# Editing a helical minibinder against a Sphingopyxis nuclease

Target, a nuclease from Sphingopyxis: MRDSVEAQRSDCSRIVVHDGDTFRCGGMKVRLVAASGPVDAPEFDTSPRCEADRDGWCDQDLAERARNWLDDMLSGGPVQLNCTGSDRYGRALCRASVNGRDAGDALVAEGFAKIEDRWR

Starting binder, 64 residues: MNAEEAMAKLAELGLEDNFWEIWLYYNAGMPIDSRFSPEEFEFYSRIVKALDAEDDAELERLLN

In silico complex, binder last:
């Protein structure tokens, strides 16, 4: 009770991975967080960040690979979530792990994501 | 109107599912399998882009 850390194991009866930093755990939309903060995966070509005068990390093939890699990892066993707050879209900001391996940290280590450093 | 207020407004108006379908097209390359009029598609597209750009004035214009 005195601990202010909001730690909650979610029941992920169905996981749907949308891209390298966004997936659903049942009805909950999750933005993946690594130890140092939210992660940014490569953008699909349709992304608004890939329009002229934008500076998105635009790489359709790498975006698909990142999505697939995350999907494979989250399929490897029960997913444990530790969620704290939400982003501007209402996605829950969560650390996610499978078999003791943190998904956000793993994606960064594998080159499929990098830590977000944007200001609001 | 900030992004949190915009998302709450979409939910209040019952538009959140349509918004997320368009969001997934832009952000995850997913095909759109709902029928939208050109006006509807433009409306949601502008919201997705305003949220991405953190354009509070545009969100206010679109959702007020």
């Amino acid at each position: 009770m005195r601990d202010s850390v909001e730690a909650q194991r979610s029941d992920c009866s169905r996981i749907v991975v949308h891209d390298g930093d966004t997936f659903r755990c049942g009805g909950m939309k999750v933005r993946l967080v690594a130890a140092s903060g939210p992660v940014d995966a490569p953008e699909f070509d349709t992304s608004p960040r890939c329009e002229a005068d934008r500076d998105g990390w635009c790489d359709q093939d790498l975006a698909e690979r990142a999505r697939n890699w995350l999907d494979d990892m989250l399929s490897g066993g029960p997913v444990q979530l530790n969620c704290t707050g939400s982003d501007r879209y209402g996605r829950a900001l969560c650390r996610a792990s499978v078999n003791g391996r943190d998904a956000g940290d793993a994606l960064v280590a594998e080159g499929f994501a990098k830590i977000e450093d944007r200001w609001r | 109107m900030n992004a949190e207020e915009a998302m709450a407004k979409l939910a209040e108006l019952g538009l959140e599912d349509n918004f997320w379908e368009i969001w997934l097209y832009y952000n995850a390359g997913m095909p759109i399998d709902s029928r939208f009029s050109p006006e509807e598609f433009e409306f949601y597209s502008r919201i997705v882009k305003a949220l991405d750009a953190e354009d509070d004035a545009e969100l206010e214009r679109l959702l007020n």

The site combined exposed rings with several charged side chains. Helix 2 of the starting binder ran through its middle: W20 and W23 lay against target Y89 and R91, L24 and A28 met target H18, and Y25 and F-like aromatic Y26 made backbone hydrogen bonds to the target's T46–P48 loop. From binder helix 3, K49 paired with target E51, and D52 with target R49 and R54. Binder A3, M7, L51 and E54 gathered around target R88 and Y89.

All structures and effects on binding described here were computed, and none has been tested by experiment.

## Helix 2 and its charged flanks

Trial 1 combined W20→Y with K49→R and was predicted to bind much more weakly than the start. Binder W20 had rested against target K29, Y89 and R91, while K49 had touched target P48 and paired with E51. The variant could not be placed reliably on the target. Tyrosine may have been too small to replace the indole, but the arginine could also have been responsible.

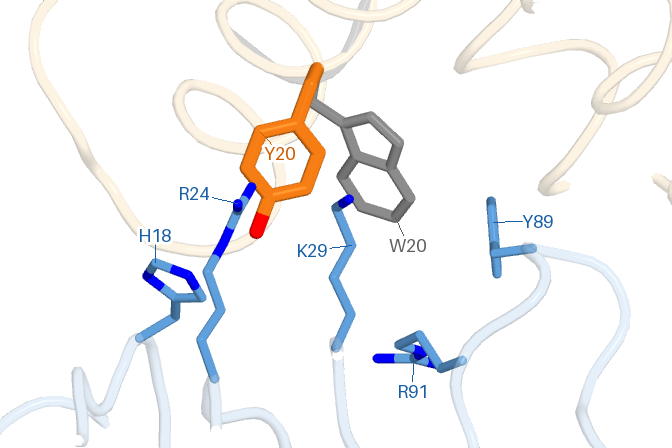
W20→Y overlaid on the earlier pose, with the old side chain gray, the new one orange, and target H18, R24, K29, Y89 and R91 blue. Here and below, any dashes link polar atoms that lie close in one sampled model; the text follows the consensus of the predictions, so the two can differ.

In trial 2, Y26→F and A28→S improved predicted binding, and the pair became the running best. Binder F26 kept the tyrosine's backbone hydrogen bonds to target T46 and S47 and its packing against P48. Binder S28 stayed against target H18 while adding a hydrogen bond to D19 and a backbone hydrogen bond to R67. Binder E54 lost its packing against target R88. The serine's small hydroxyl, well suited to a carboxylate, seemed the likelier source of the gain, although the edits were not separated.

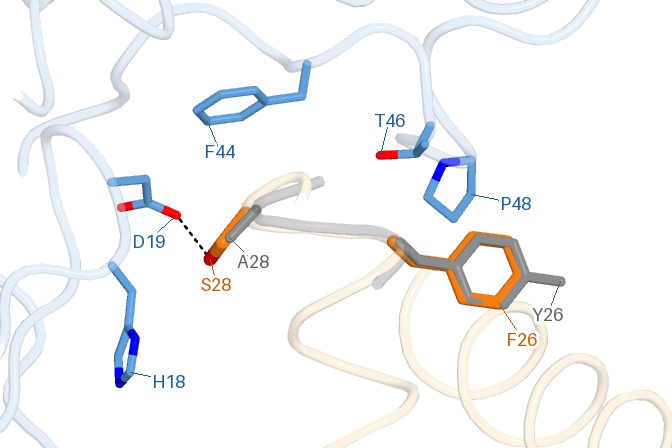
Y26→F and A28→S beside target H18, D19, F44, T46 and P48.

Trial 3, A3→L with E54→R, was expected to hurt badly. Both binder positions had faced target R88, the alanine through packing and the glutamate through a salt bridge. No dependable complex emerged. Replacing that bridge with two facing positive charges was a plausible cause, as was crowding by leucine.

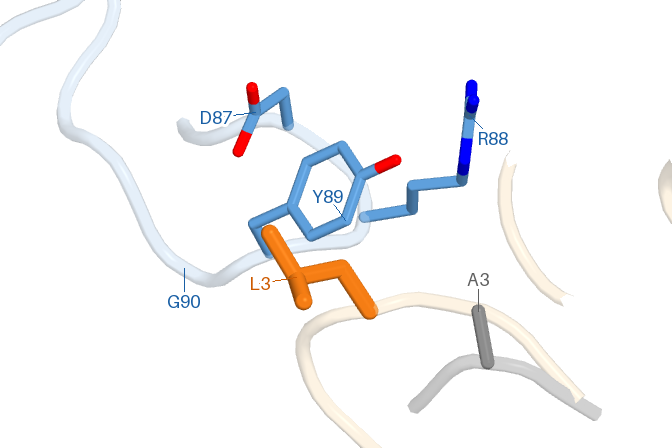
A3→L overlaid on the earlier pose, near target D87, R88, Y89 and G90.

With A3→Q and S28→W in trial 4, predicted binding was greatly reduced. Binder A3 had touched target R88, and S28 had fitted among target H18, D19 and R67. The new arrangement was uncertain, but an indole probably needed more room than the serine's niche offered.

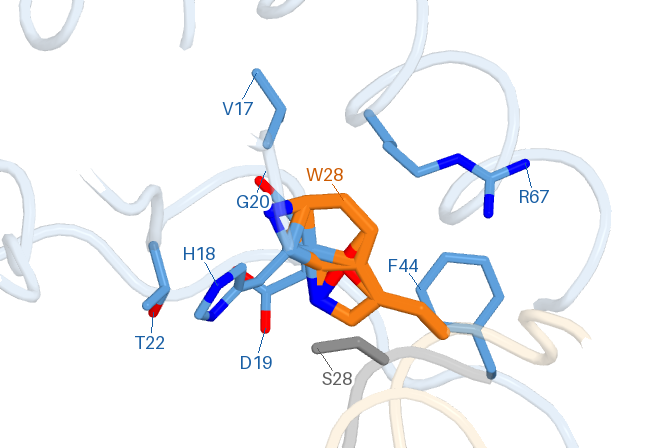
S28→W among target residues including H18, D19, F44 and R67.

Trial 5 introduced S28→H and K49→L, and the variant was predicted to bind far more weakly. Its position on the target was unresolved. Histidine can form hydrogen bonds, yet its ring may not have matched serine's geometry at target D19, and leucine could not preserve the salt bridge to target E51.

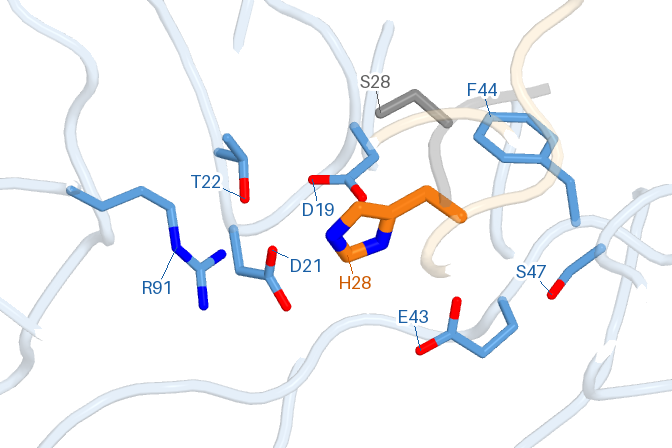
S28→H with nearby target residues including D19, T22, E43 and F44.

W23→Y and S28→D, in trial 6, sharply reduced predicted binding. There was no trustworthy pose to inspect. Aspartate would have brought a negative charge up to target D19, where serine had supplied a hydrogen bond, and tyrosine offered less surface than tryptophan to target Y89 and R91. Either could have contributed.

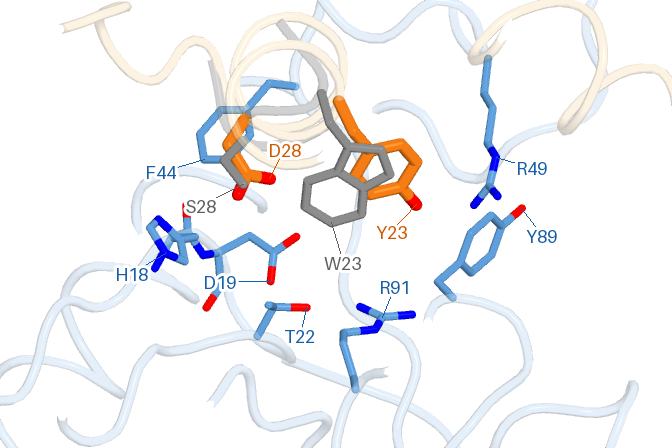
S28→D and W23→Y with target residues including H18, D19, Y89 and R91.

Trial 7 paired L24→N with F26→L and was expected to hurt considerably. Binder L24 had leaned on target H18, and F26 on target P48, but the replacements' contacts could not be assigned. Aromatic rings pack well against proline, so losing the ring at position 26 was one reasonable explanation.

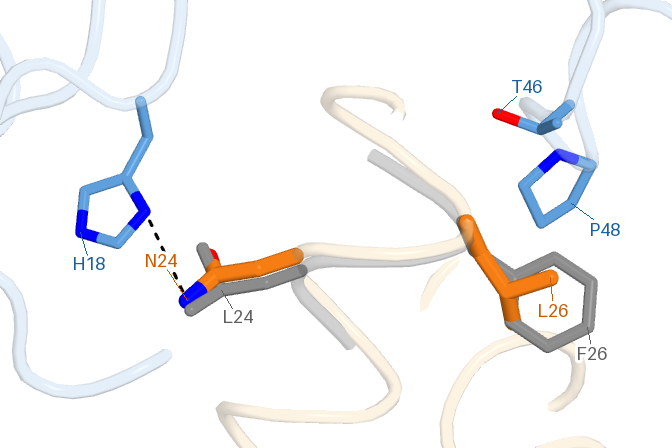
F26→L and L24→N beside target H18, T46 and P48.

For trial 8, F26→Y and S28→P, the prediction was much weaker binding. No reliable placement was found. Because tyrosine had been accommodated in the starting design, suspicion fell on proline, which lacked serine's hydroxyl for target D19 and could have distorted the end of binder helix 2.

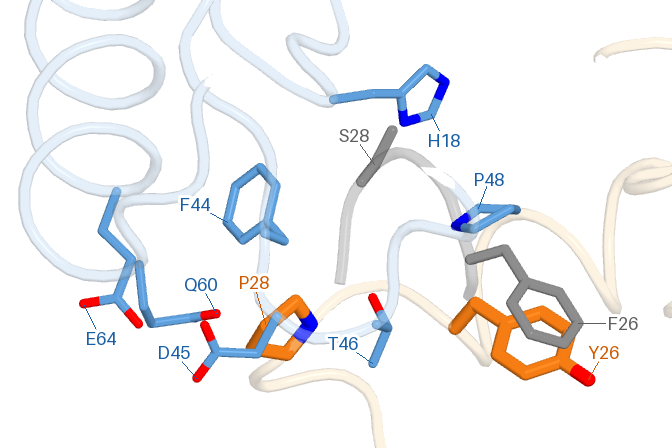
S28→P and F26→Y overlaid on the earlier pose, near target residues including H18, F44, T46 and P48.

## Around target P48 and R49

Trial 9 made the single edit N27→F, which was predicted to bind much more tightly and became the running best. The asparagine had only grazed target D19, F44 and P48. Phenylalanine settled against target P48 and R49, and elsewhere binder F19 gained contact with target Y89. Here the credit belonged to one edit. The ring probably filled underused space, covering the proline and part of the long arginine side chain better than a short amide could.

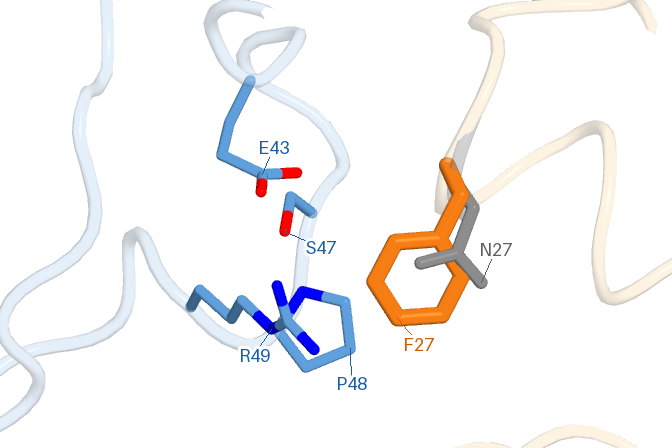
N27→F beside target E43, S47, P48 and R49.

Trial 10 brought F26→Y and D52→E, and predicted binding was reduced. Tyrosine kept the contacts of phenylalanine. Binder D52 had formed salt bridges to target R49 and R54; the longer glutamate kept the R49 bridge, exchanged R54 for R88, and hydrogen-bonded and packed with target Y89. Binder W20 also lost target Y89 and gained T22. The new contacts apparently did not repay the losses, suggesting that the acid's reach mattered, though the tyrosine may have carried its own cost.

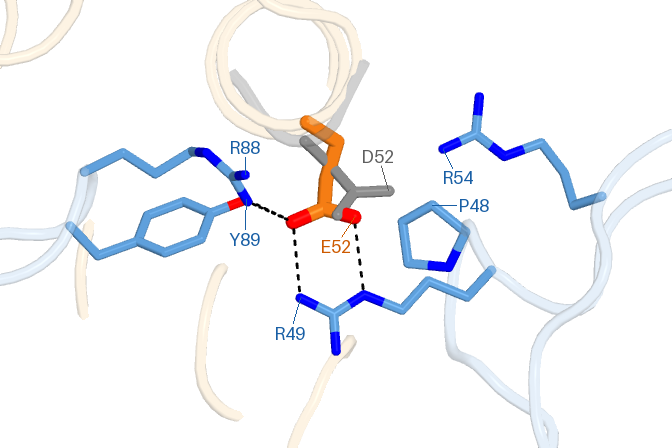
D52→E among target P48, R49, R54, R88 and Y89.

The edits of trial 11, S28→A and D52→V, were expected to hurt severely. They removed both the hydroxyl that met target D19 and the carboxylate that paired with target R49 and R54, and the resulting complex was poorly defined. Alanine had been compatible with the starting interface, which pointed tentatively to the lost charge.

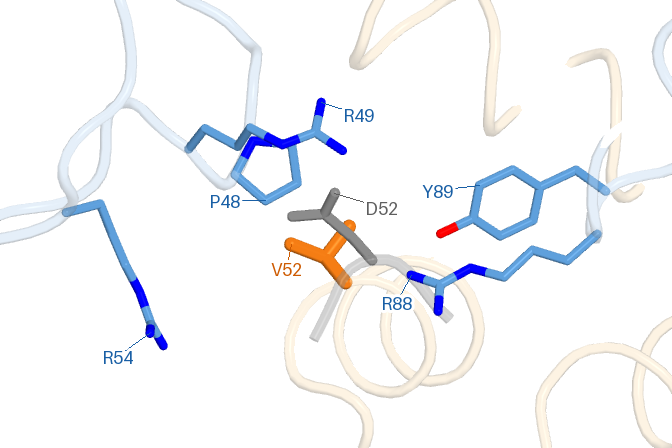
D52→V with target P48, R49, R54, R88 and Y89.

Trial 12, F26→Y with D52→A, was predicted to bind far more weakly than the running best. Position 26 again held its contacts, but alanine lost the salt bridges and only brushed target Y89, from which binder F19 also withdrew. Trial 10 had carried the same tyrosine, so the comparison isolated position 52: glutamate was less damaging than alanine, presumably because it retained a negative charge among the target's arginines.

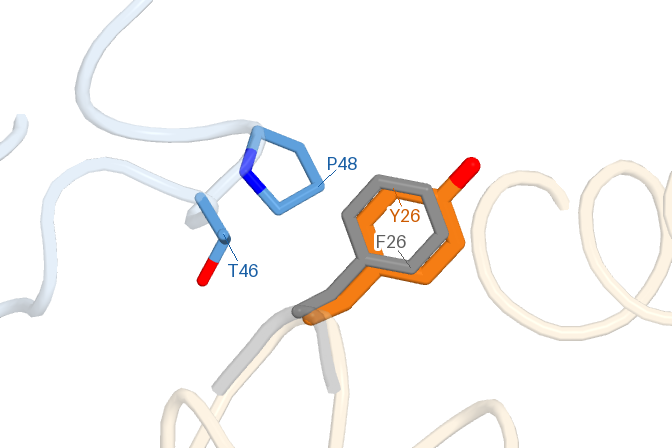
F26→Y beside target T46 and P48.

When trial 13 introduced W23→G and F26→I, predicted binding fell steeply. The edits removed the rings that had lain against target Y89, R91 and P48, and left no credible bound arrangement. Glycine also favors helices poorly, so binder helix 2 may have lost stability along with contact surface.

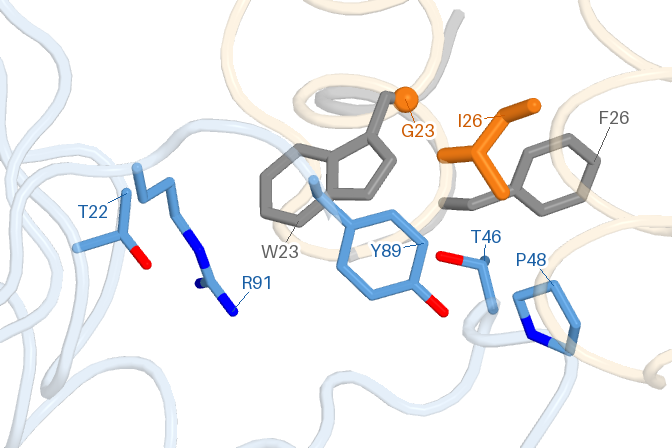
F26→I and W23→G with target T22, T46, P48, Y89 and R91.

## The end of helix 2 and the adjoining loop

In trial 14, F27→L and M30→Y were predicted to bind more weakly. Where phenylalanine had packed against target P48 and R49, leucine merely skimmed P48 and nearby residues. Binder M30 had lacked a steady partner, whereas Y30 packed and hydrogen-bonded with target H18. That addition seemed insufficient to offset the looser fit at position 27.

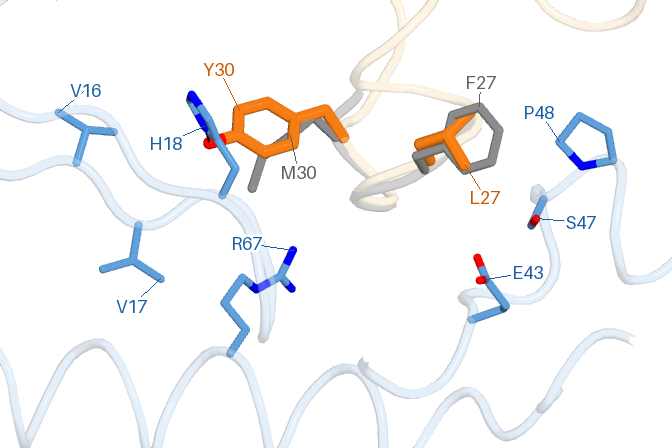
F27→L and M30→Y near target residues including H18, E43, S47 and P48.

Trial 15 combined F27→L with L51→V and greatly reduced predicted binding. This time leucine held target P48 but still missed R49. Binder V51 kept contact with target Y89 and added packing and a backbone hydrogen bond to R88, against which binder E54 also packed. Both leucine variants were consistent with a preference for the ring at position 27, but the contacts did not explain the size of this loss.

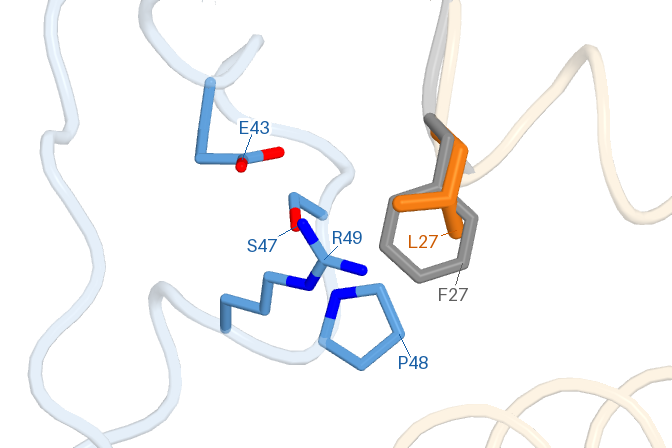
F27→L beside target E43, S47, P48 and R49.

L24→D and G29→A, in trial 16, were expected to help, and this variant became the running best. Binder G29 had scarcely reached target F44 and T46, while alanine's methyl group rested on F44. Aspartate gave up leucine's packing against target H18 and only lightly touched H18 and R24. Elsewhere, binder L51 gained a backbone hydrogen bond to target Y89 and binder E54 packed against target R88, while binder F19 left target Y89 and binder W23 left target R91. The new nonpolar contact was a plausible benefit. Attraction between the aspartate and target R24 was also possible, but no salt bridge appeared, and neither edit was tested alone.

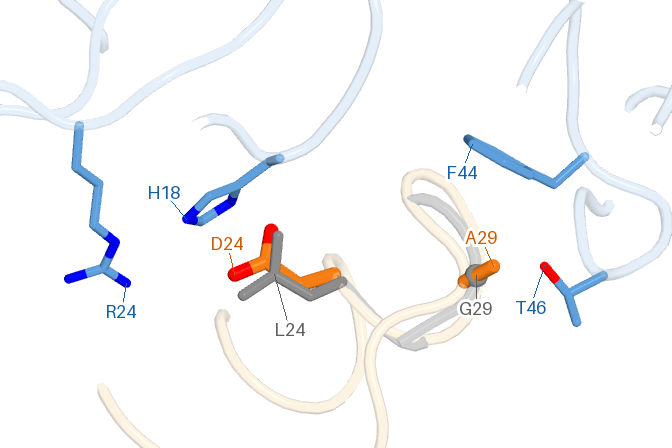
G29→A and L24→D with target H18, R24, F44 and T46.

## The assembled interface

The best design came from trial 16 and carried L24→D, Y26→F, N27→F, A28→S and G29→A. It was predicted to bind much more tightly than the start, with a confidently modeled interface.

Final binder: MNAEEAMAKLAELGLEDNFWEIWDYFFSAMPIDSRFSPEEFEFYSRIVKALDAEDDAELERLLN

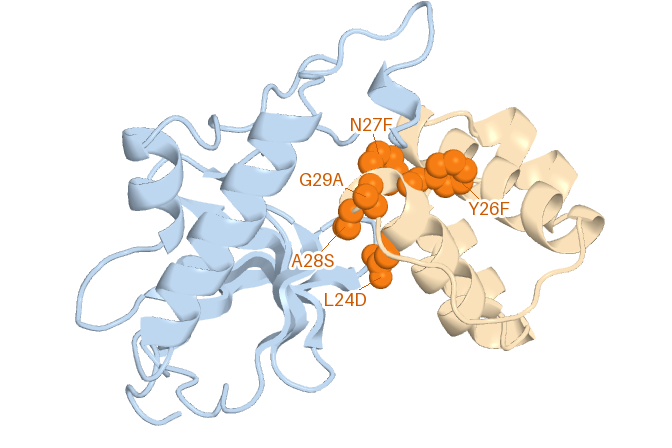
The final complex, with the target pale blue, the binder pale orange, and side chains that differ from the start as orange spheres.

The predictions favored aromatic rings around target P48, above all phenylalanine at binder position 27, which also reached target R49 and gave the only gain traced to a single edit. Beside it, binder Y25 and F26 held the target loop through backbone hydrogen bonds. Small side chains suited the next positions: serine at 28 for target D19, and alanine at 29 for target F44. Target R49 and R54 were best served by aspartate at binder position 52.

The favored design also retained binder W20 and W23 against target Y89, K49 opposite target E51, and L51 and E54 along the target's R88–Y89 loop, although these were only ever changed in paired edits. Leucine at binder position 24 proved dispensable. With the same caution about pairs, the predictions argued against shrinking the aromatic residues, putting bulk, negative charge or proline at position 28, and removing or reversing the charges that faced the target's arginines.